# Fitting a minibinder to a DUF6265 protein

The binder covers a surface of β-strands and adjoining loops on a DUF6265 domain-containing protein from Gammaproteobacteria. This surface mixes aliphatic and aromatic side chains with charged ones, and the 67-residue minibinder meets it with strands and a helix.

Target: MTKRKCGARSVTALLMMLSTLVTPQSHAQDLDWLVGCWESFENYSKEVWVKNPDGTLLGFSASIERNDIAFYELLYIREVGGVLTYTAHPSGQNPAVFVISDRDEQRLVFENPQHDYPQRIVYEREGDALTAAISLLNGGRRLSFTQESCR

Starting binder: MIVVDVEATITLPDGREATARLVLELDEETGDMSLELEVDAPNSDARVEIVEELFEAFERELARVRQ

Co-folded model of the target and the binder:
């Protein structure tokens, strides 16, 4: 049914380091919960995320219908101009960029009000379950699925 | 079994290299799939550049193995 779905922080010498401990490095560590291989038996899909030292996350997702590849896309999460963004590049389509609008320890919400659908992408982890959801900004046409670590 | 195993390398303006590899394997009888992505690049812009190159290679190779 639902195919894709799609889709996350201050010194003298010492005081400046204290300030920086509150800043972007903490945000990069905050995304480790998304890293790895995830699969949805419900949606017949797998999604892999790798993290680089600068905090950039790179992902690839593929789903299957009738034992053949039905859909695949390149994904990435990175800061652009200091703002965390999610890019989805489905095969045969132009990339779409979504901007962070909300986050919690193991939850990321990205939005693009100008996109037809989806306009909101949510990733949320609870224990060993990773849930991805897409919708319109008003919550309409919501599709979601839960993933677990690949075996 | 479908196997798409692609890699890409680019040389950056400063002479450093970025590399990436993407492997998809699909057992057409069971529907079991595996995915693996590896990227080695010195910065965020290079990582985006190499994975977009890798994605194009993946699309070409998948089209080839399907035909």
């Amino acid at each position: 049914m639902t195919k894709r779905k799609c889709g996350a922080r201050s010194v003298t010498a010492l005081l400046m380091m204290l300030s920086t401990l509150v800043t972007p490095q903490s945000h990069a560590q905050d995304l480790d919960w998304l890293v790895g291989c995830w699969e949805s038996f419900e949606n017949y899909s797998k999604e892999v995320w790798v993290k680089n030292p600068d905090g950039t996350l790179l992902g690839f997702s593929a789903s299957i219908e009738r034992n053949d590849i039905a859909f695949y896309e390149l994904l990435y999460i990175r800061e652009v101009g200091g703002v965390l963004t999610y890019t989805a590049h489905p095969s045969g389509q132009n990339p779409a960029v979504f901007v962070i609008s909300d986050r919690d320890e193991q939850r990321l919400v990205f939005e693009n009000p100008q996109h037809d659908y989806p306009q909101r992408i949510v990733y949320e982890r609870e224990g060993d379950a990773l849930t991805a959801a897409i919708s319109l900004l008003n919550g309409g046409r919501r599709l979601s699925f839960t993933q677990e670590s690949c075996r | 079994m479908i196997v798409v195993d692609v890699e890409a390398t680019i040389t950056l303006p400063d002479g450093r290299e970025a590399t990436a590899r993407l492997v998809l394997e699909l057992d057409e009888e069971t529907g079991d799939m595996s995915l693996e992505l590896e990227v080695d690049a010195p910065n965020s812009d290079a990582r985006v550049e190499i994975v977009e190159e890798l994605f194009e290679a993946f699309e070409r190779e998948l089209a080839r193995v399907r035909q």

All structures here are models, and every verdict on binding comes from a calculated rating of the interface rather than from measurement. Each variant makes one replacement in the template, the best design so far. Residues belong to the binder unless identified as the target's.

## 1. What does proline do at helix position 52?

E52P gives a large predicted loss. Glu52 packs against target Leu74 and hydrogen-bonds to target Tyr76 and His89. Proline keeps no steady contact and the binder shifts; its missing backbone NH may also disturb the helix.

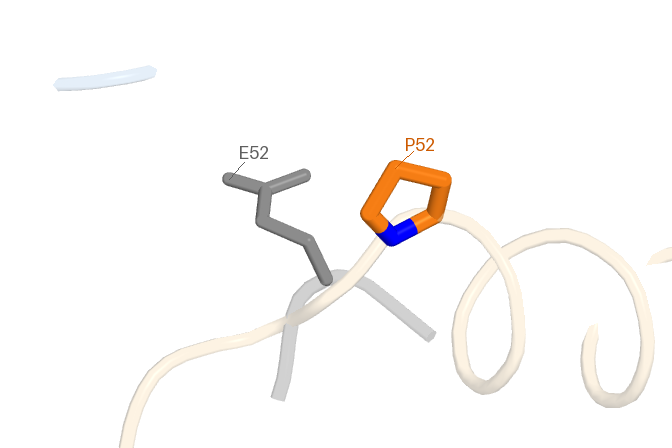
E52P in close-up, with the old side chain gray and the new orange; target residues, blue in these views, are too distant to appear. Throughout, dashed lines are the polar contacts of just the one model drawn; the text goes by what most predictions agree on, which may be fewer bonds.

## 2. How does valine compare with Phe58?

The calculation strongly disfavors F58V. From the helix, Phe58 packs against target Phe60 and Tyr72. Valine only grazes them, so hydrophobicity without reach seems insufficient.

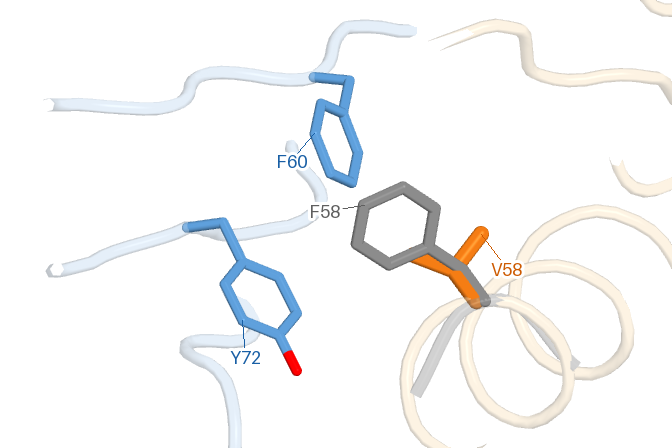
F58V beside target Phe60 and Tyr72.

## 3. What happens with an acid at position 48?

V48D brings a predicted gain and becomes the template. Val48, on the helix, rests against target Tyr76 and Arg78. Aspartate forms a salt bridge with that arginine, while Asp45 gives up its own. Position 48 is probably the better place to meet this positive charge.

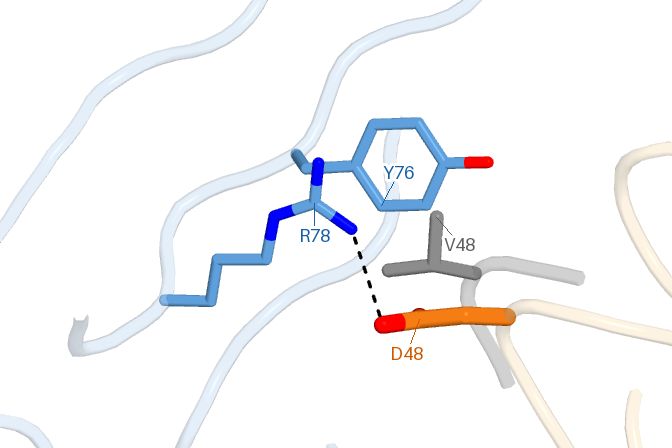
V48D with target Tyr76 and Arg78.

## 4. How does glycine fare at position 58?

A large predicted loss follows F58G. The packing against target Phe60 and Tyr72 disappears and the binder moves. Glycine's flexibility may also weaken the helix.

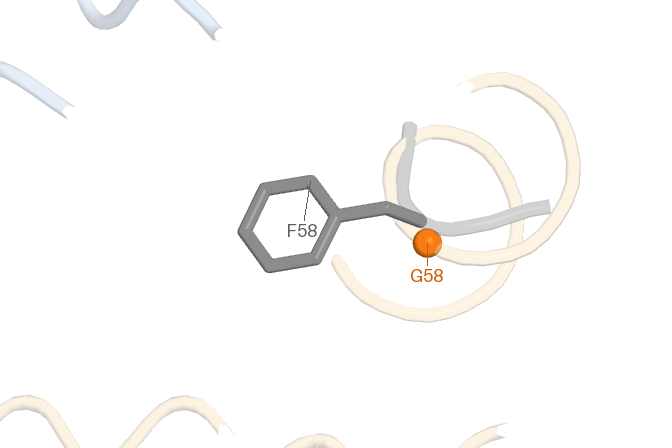
F58G, with no target residue near enough to draw.

## 5. What does a ring do at position 35?

L35F is heavily disfavored by the calculation. Leu35, on the third strand, packs against target Lys46, Val48 and Phe60. Phenylalanine keeps these and adds target Glu47, but nearby Leu37 loses target Val50 and Gly59. The ring may prop the surfaces apart.

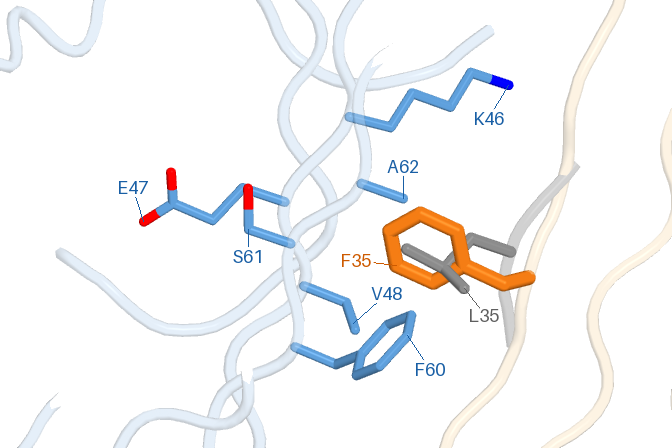
L35F among target Lys46, Glu47, Val48 and Phe60.

## 6. What follows a charge reversal at position 60?

R60E leaves the prediction essentially unchanged, and the template stays. Neither side chain steadily touches the target from this helix position, which probably explains the tolerance.

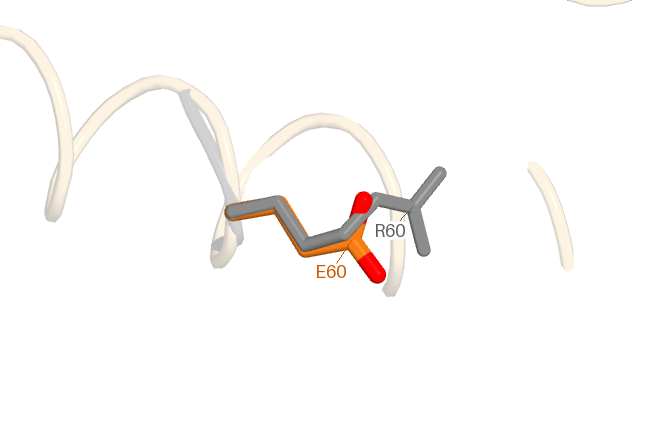
R60E, with no target residue in drawing range.

## 7. How does arginine compare with Leu26?

L26R produces a large predicted loss. Leu26, on the second strand, packs against target Ile64 and Asp68. Arginine still touches the isoleucine and hydrogen-bonds to target Asn67, but the backbone bonds from Glu28 and Glu29 to that asparagine vanish. The new bond seems a poor trade.

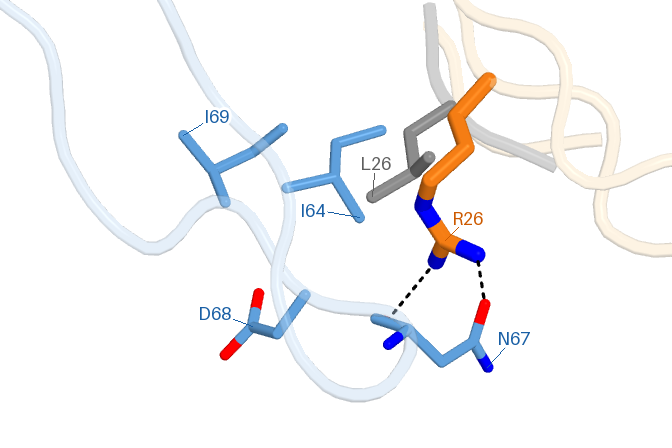
L26R near target Ile64, Asn67, Asp68 and Ile69.

## 8. What does tryptophan do at position 51?

The calculation disfavors V51W. Val51 packs from the helix against target Leu58, Leu74 and Tyr76. Tryptophan also reaches target Leu75, Thr87, Ala88 and His89, yet Phe55 loses target Phe60. The extra bulk apparently comes at the expense of neighboring packing.

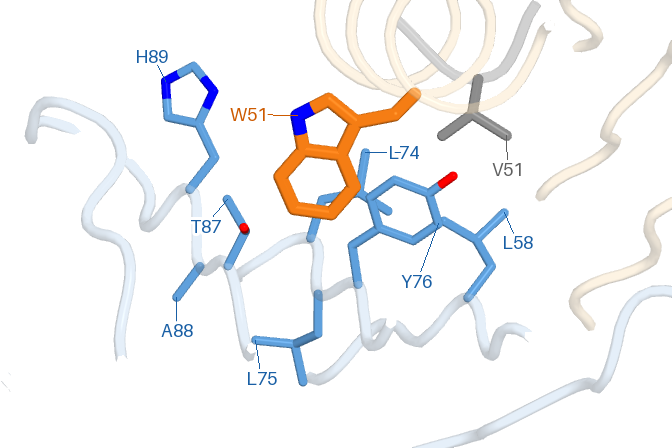
V51W with target Leu58, Leu74, Tyr76 and His89.

## 9. What does a hydroxyl change at position 55?

F55Y comes out about level in the calculation and is not retained. Tyrosine preserves this helix residue's packing against target Phe60, Tyr72, Leu74 and His89, and adds hydrogen bonds to the backbone of target His89 and Ser91. These may merely offset the cost of taking the hydroxyl out of water.

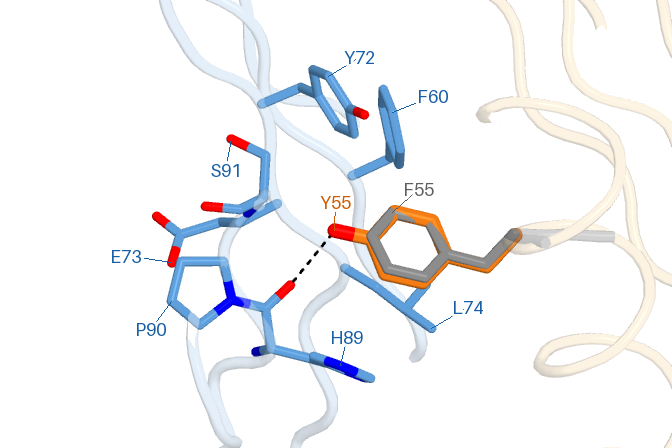
F55Y among target Phe60, Tyr72, Leu74, His89 and Ser91.

## 10. How does alanine fare at position 59?

E59A results in a predicted loss. Glu59, on the helix, both packs against and hydrogen-bonds to target Tyr72. Alanine scarcely reaches the ring and the binder shifts, suggesting that this contact helps position it.

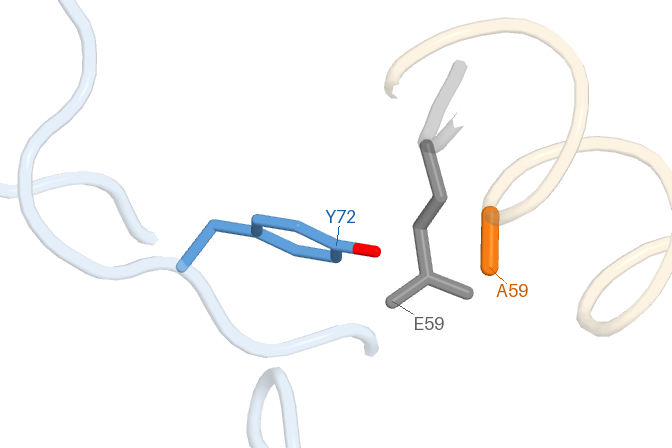
E59A beside target Tyr72.

## 11. How does isoleucine compare with Arg66?

R66I is sharply disfavored by the calculation. At the helix's end, Arg66 forms a salt bridge with target Asp68 and a hydrogen bond to the backbone of target Ile69. Isoleucine can make neither and only brushes target Ile69 and Tyr72. The binder sits differently, as though an anchor were gone.

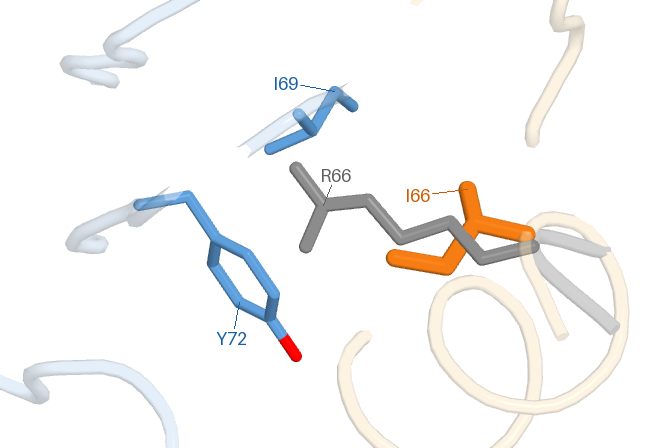
R66I with target Ile69 and Tyr72.

## 12. What does glycine do at position 26?

The result of L26G is a predicted loss. Leucine's packing against target Ile64 and Asp68 dwindles to a faint touch on the former, and the binder shifts. As with arginine, the backbone bonds to target Asn67 disappear, so leucine may help hold the adjoining loop in place.

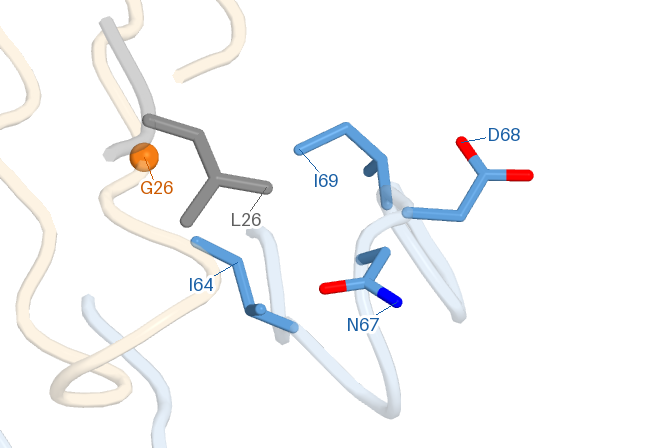
L26G near target Ile64, Asn67, Asp68 and Ile69.

## 13. What happens with valine at position 2?

I2V makes no appreciable predicted difference, so the template stands. Ile2, on the first strand, only skims target Asp68, and valine has no steady contact. There seems little to lose here.

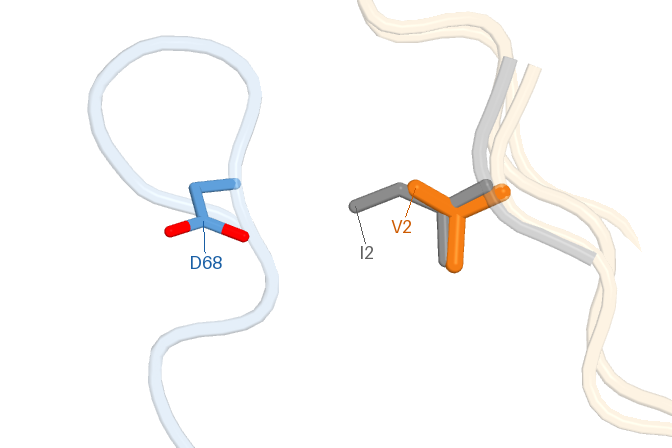
I2V near target Asp68.

## 14. How does isoleucine fare at position 58?

F58I is disfavored by the calculation. It makes no steady contact where phenylalanine meets target Phe60 and Tyr72, and the binder shifts. The contacts do not explain why the loss is milder than with valine or glycine, but all three results suggest the ring matters.

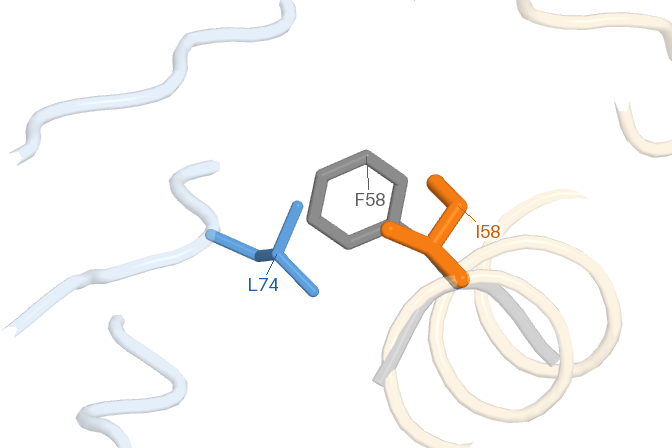
F58I with target Leu74.

## 15. How does tryptophan compare with Phe55?

F55W yields a predicted loss. Tryptophan adds packing against target Glu73, Pro90 and Ser91 and a hydrogen bond to target His89, but leaves target Phe60 as the binder shifts. Tyrosine keeps that contact and is tolerated, so the site appears to suit a single ring.

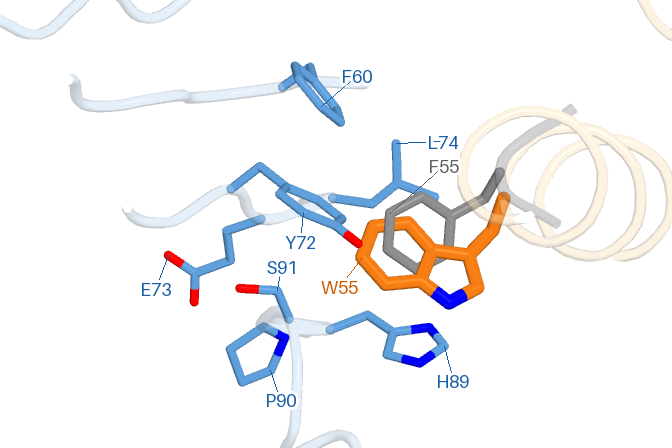
F55W among target Phe60, Tyr72, Glu73, His89, Pro90 and Ser91.

## 16. What does alanine do at position 47?

The calculation favors R47A, which joins V48D in the template. Arg47, early in the helix, packs against and hydrogen-bonds to target Asn52. Alanine makes only glancing contact with target Asn52 and Leu58, while Val39 gains packing against target Val50. Removing the long side chain may let the third strand settle closer.

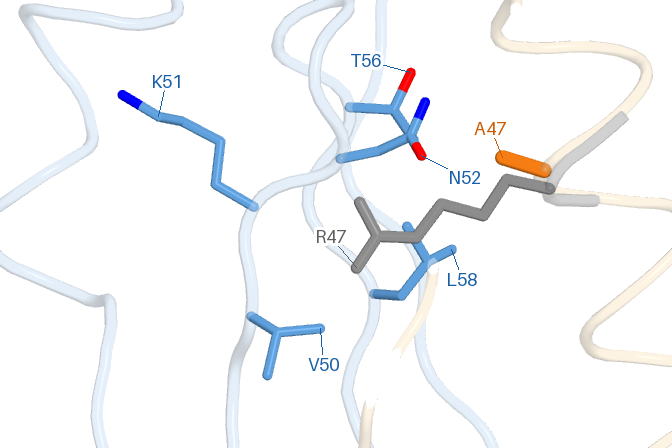
R47A near target Val50, Asn52 and Leu58.

## 17. How does asparagine compare with Glu59?

With E59N the prediction holds about steady, and Glu59 stays. Asparagine keeps both the packing and the hydrogen bond with target Tyr72. Set beside the alanine variant, this suggests that the contact matters more than the charge.

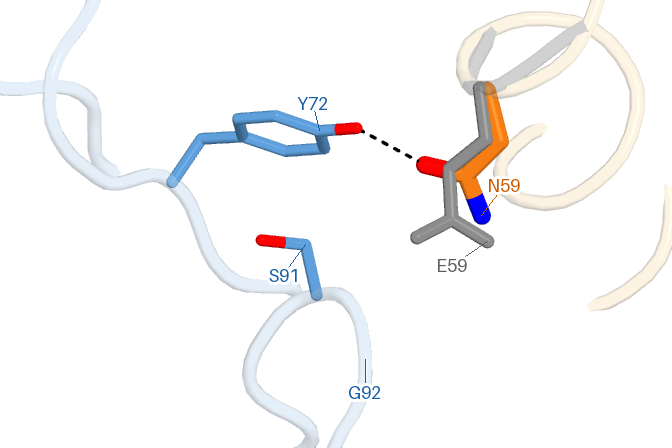
E59N with target Tyr72, Ser91 and Gly92.

## 18. What happens with tyrosine at position 22?

L22Y leads to a predicted loss. Either side chain packs from the second strand against target Phe60, but with tyrosine, Val51 loses target Tyr76 and Leu62 loses target Ile69. The larger residue may nudge the helix out of place.

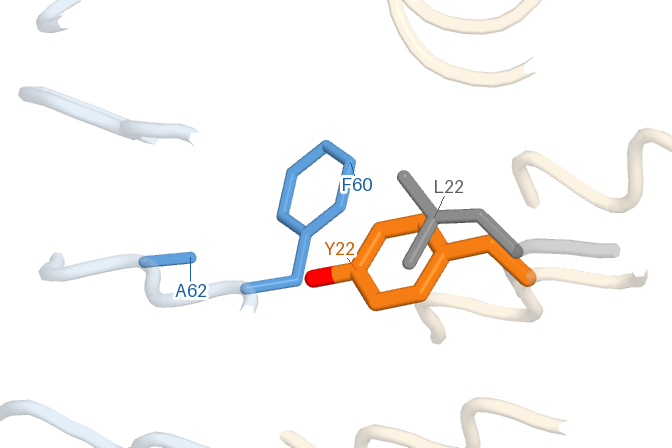
L22Y beside target Phe60 and Ala62.

## 19. What does an acid do at position 62?

L62E is disfavored by the calculation. Leu62 packs from the helix against target Ile69 and Tyr72. Glutamate gives up this packing and puts a negative charge near target Asp68; both probably contribute.

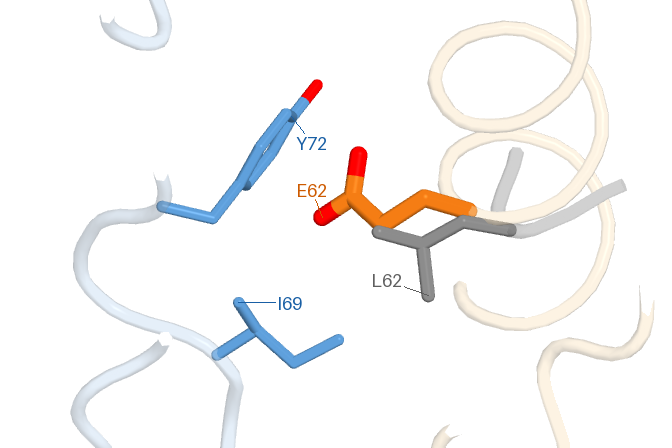
L62E with target Ile69 and Tyr72.

## What the target wants

The best design carries R47A and V48D, a large predicted gain over the start, and its interface is modelled with confidence.

Final binder: MIVVDVEATITLPDGREATARLVLELDEETGDMSLELEVDAPNSDAADEIVEELFEAFERELARVRQ

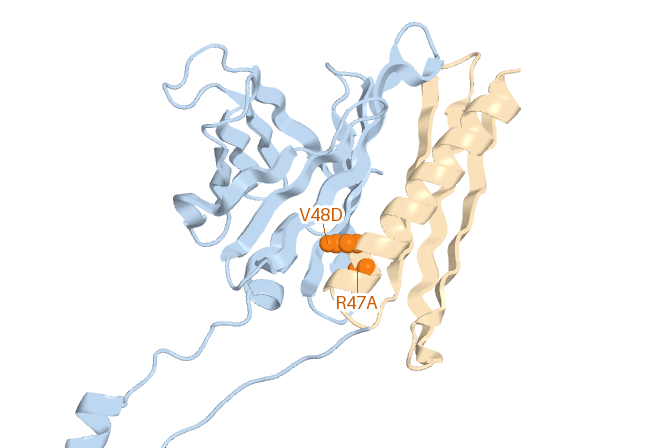
The final complex, with the target pale blue, the binder pale orange and the side chains at replaced positions 47 and 48 as orange spheres.

The predictions favor a closely fitted hydrophobic center around target Phe60, Tyr72 and Leu74: phenylalanine at binder position 58, phenylalanine or tyrosine at 55, valine at 51, and leucine at 22, 35 and 62. Leu26 covers target Ile64. Met33, Leu37 and Val39 also pack against the target, though no variant tests them.

Around this center, the predictions favor well-placed polar groups: Asp48 against target Arg78, Arg66 against target Asp68, Glu52 toward target Tyr76 and His89, and glutamate or asparagine at 59 toward target Tyr72. Alanine is preferred to arginine at 47, while positions 2 and 60 tolerate the replacements tried.

The predictions argue against larger rings at 22, 35, 51 and 55, even where they add contacts. They also disfavor smaller side chains at 58, glycine or arginine at 26, alanine at 59, proline at 52, isoleucine at 66, and an acid at 62 beside target Asp68.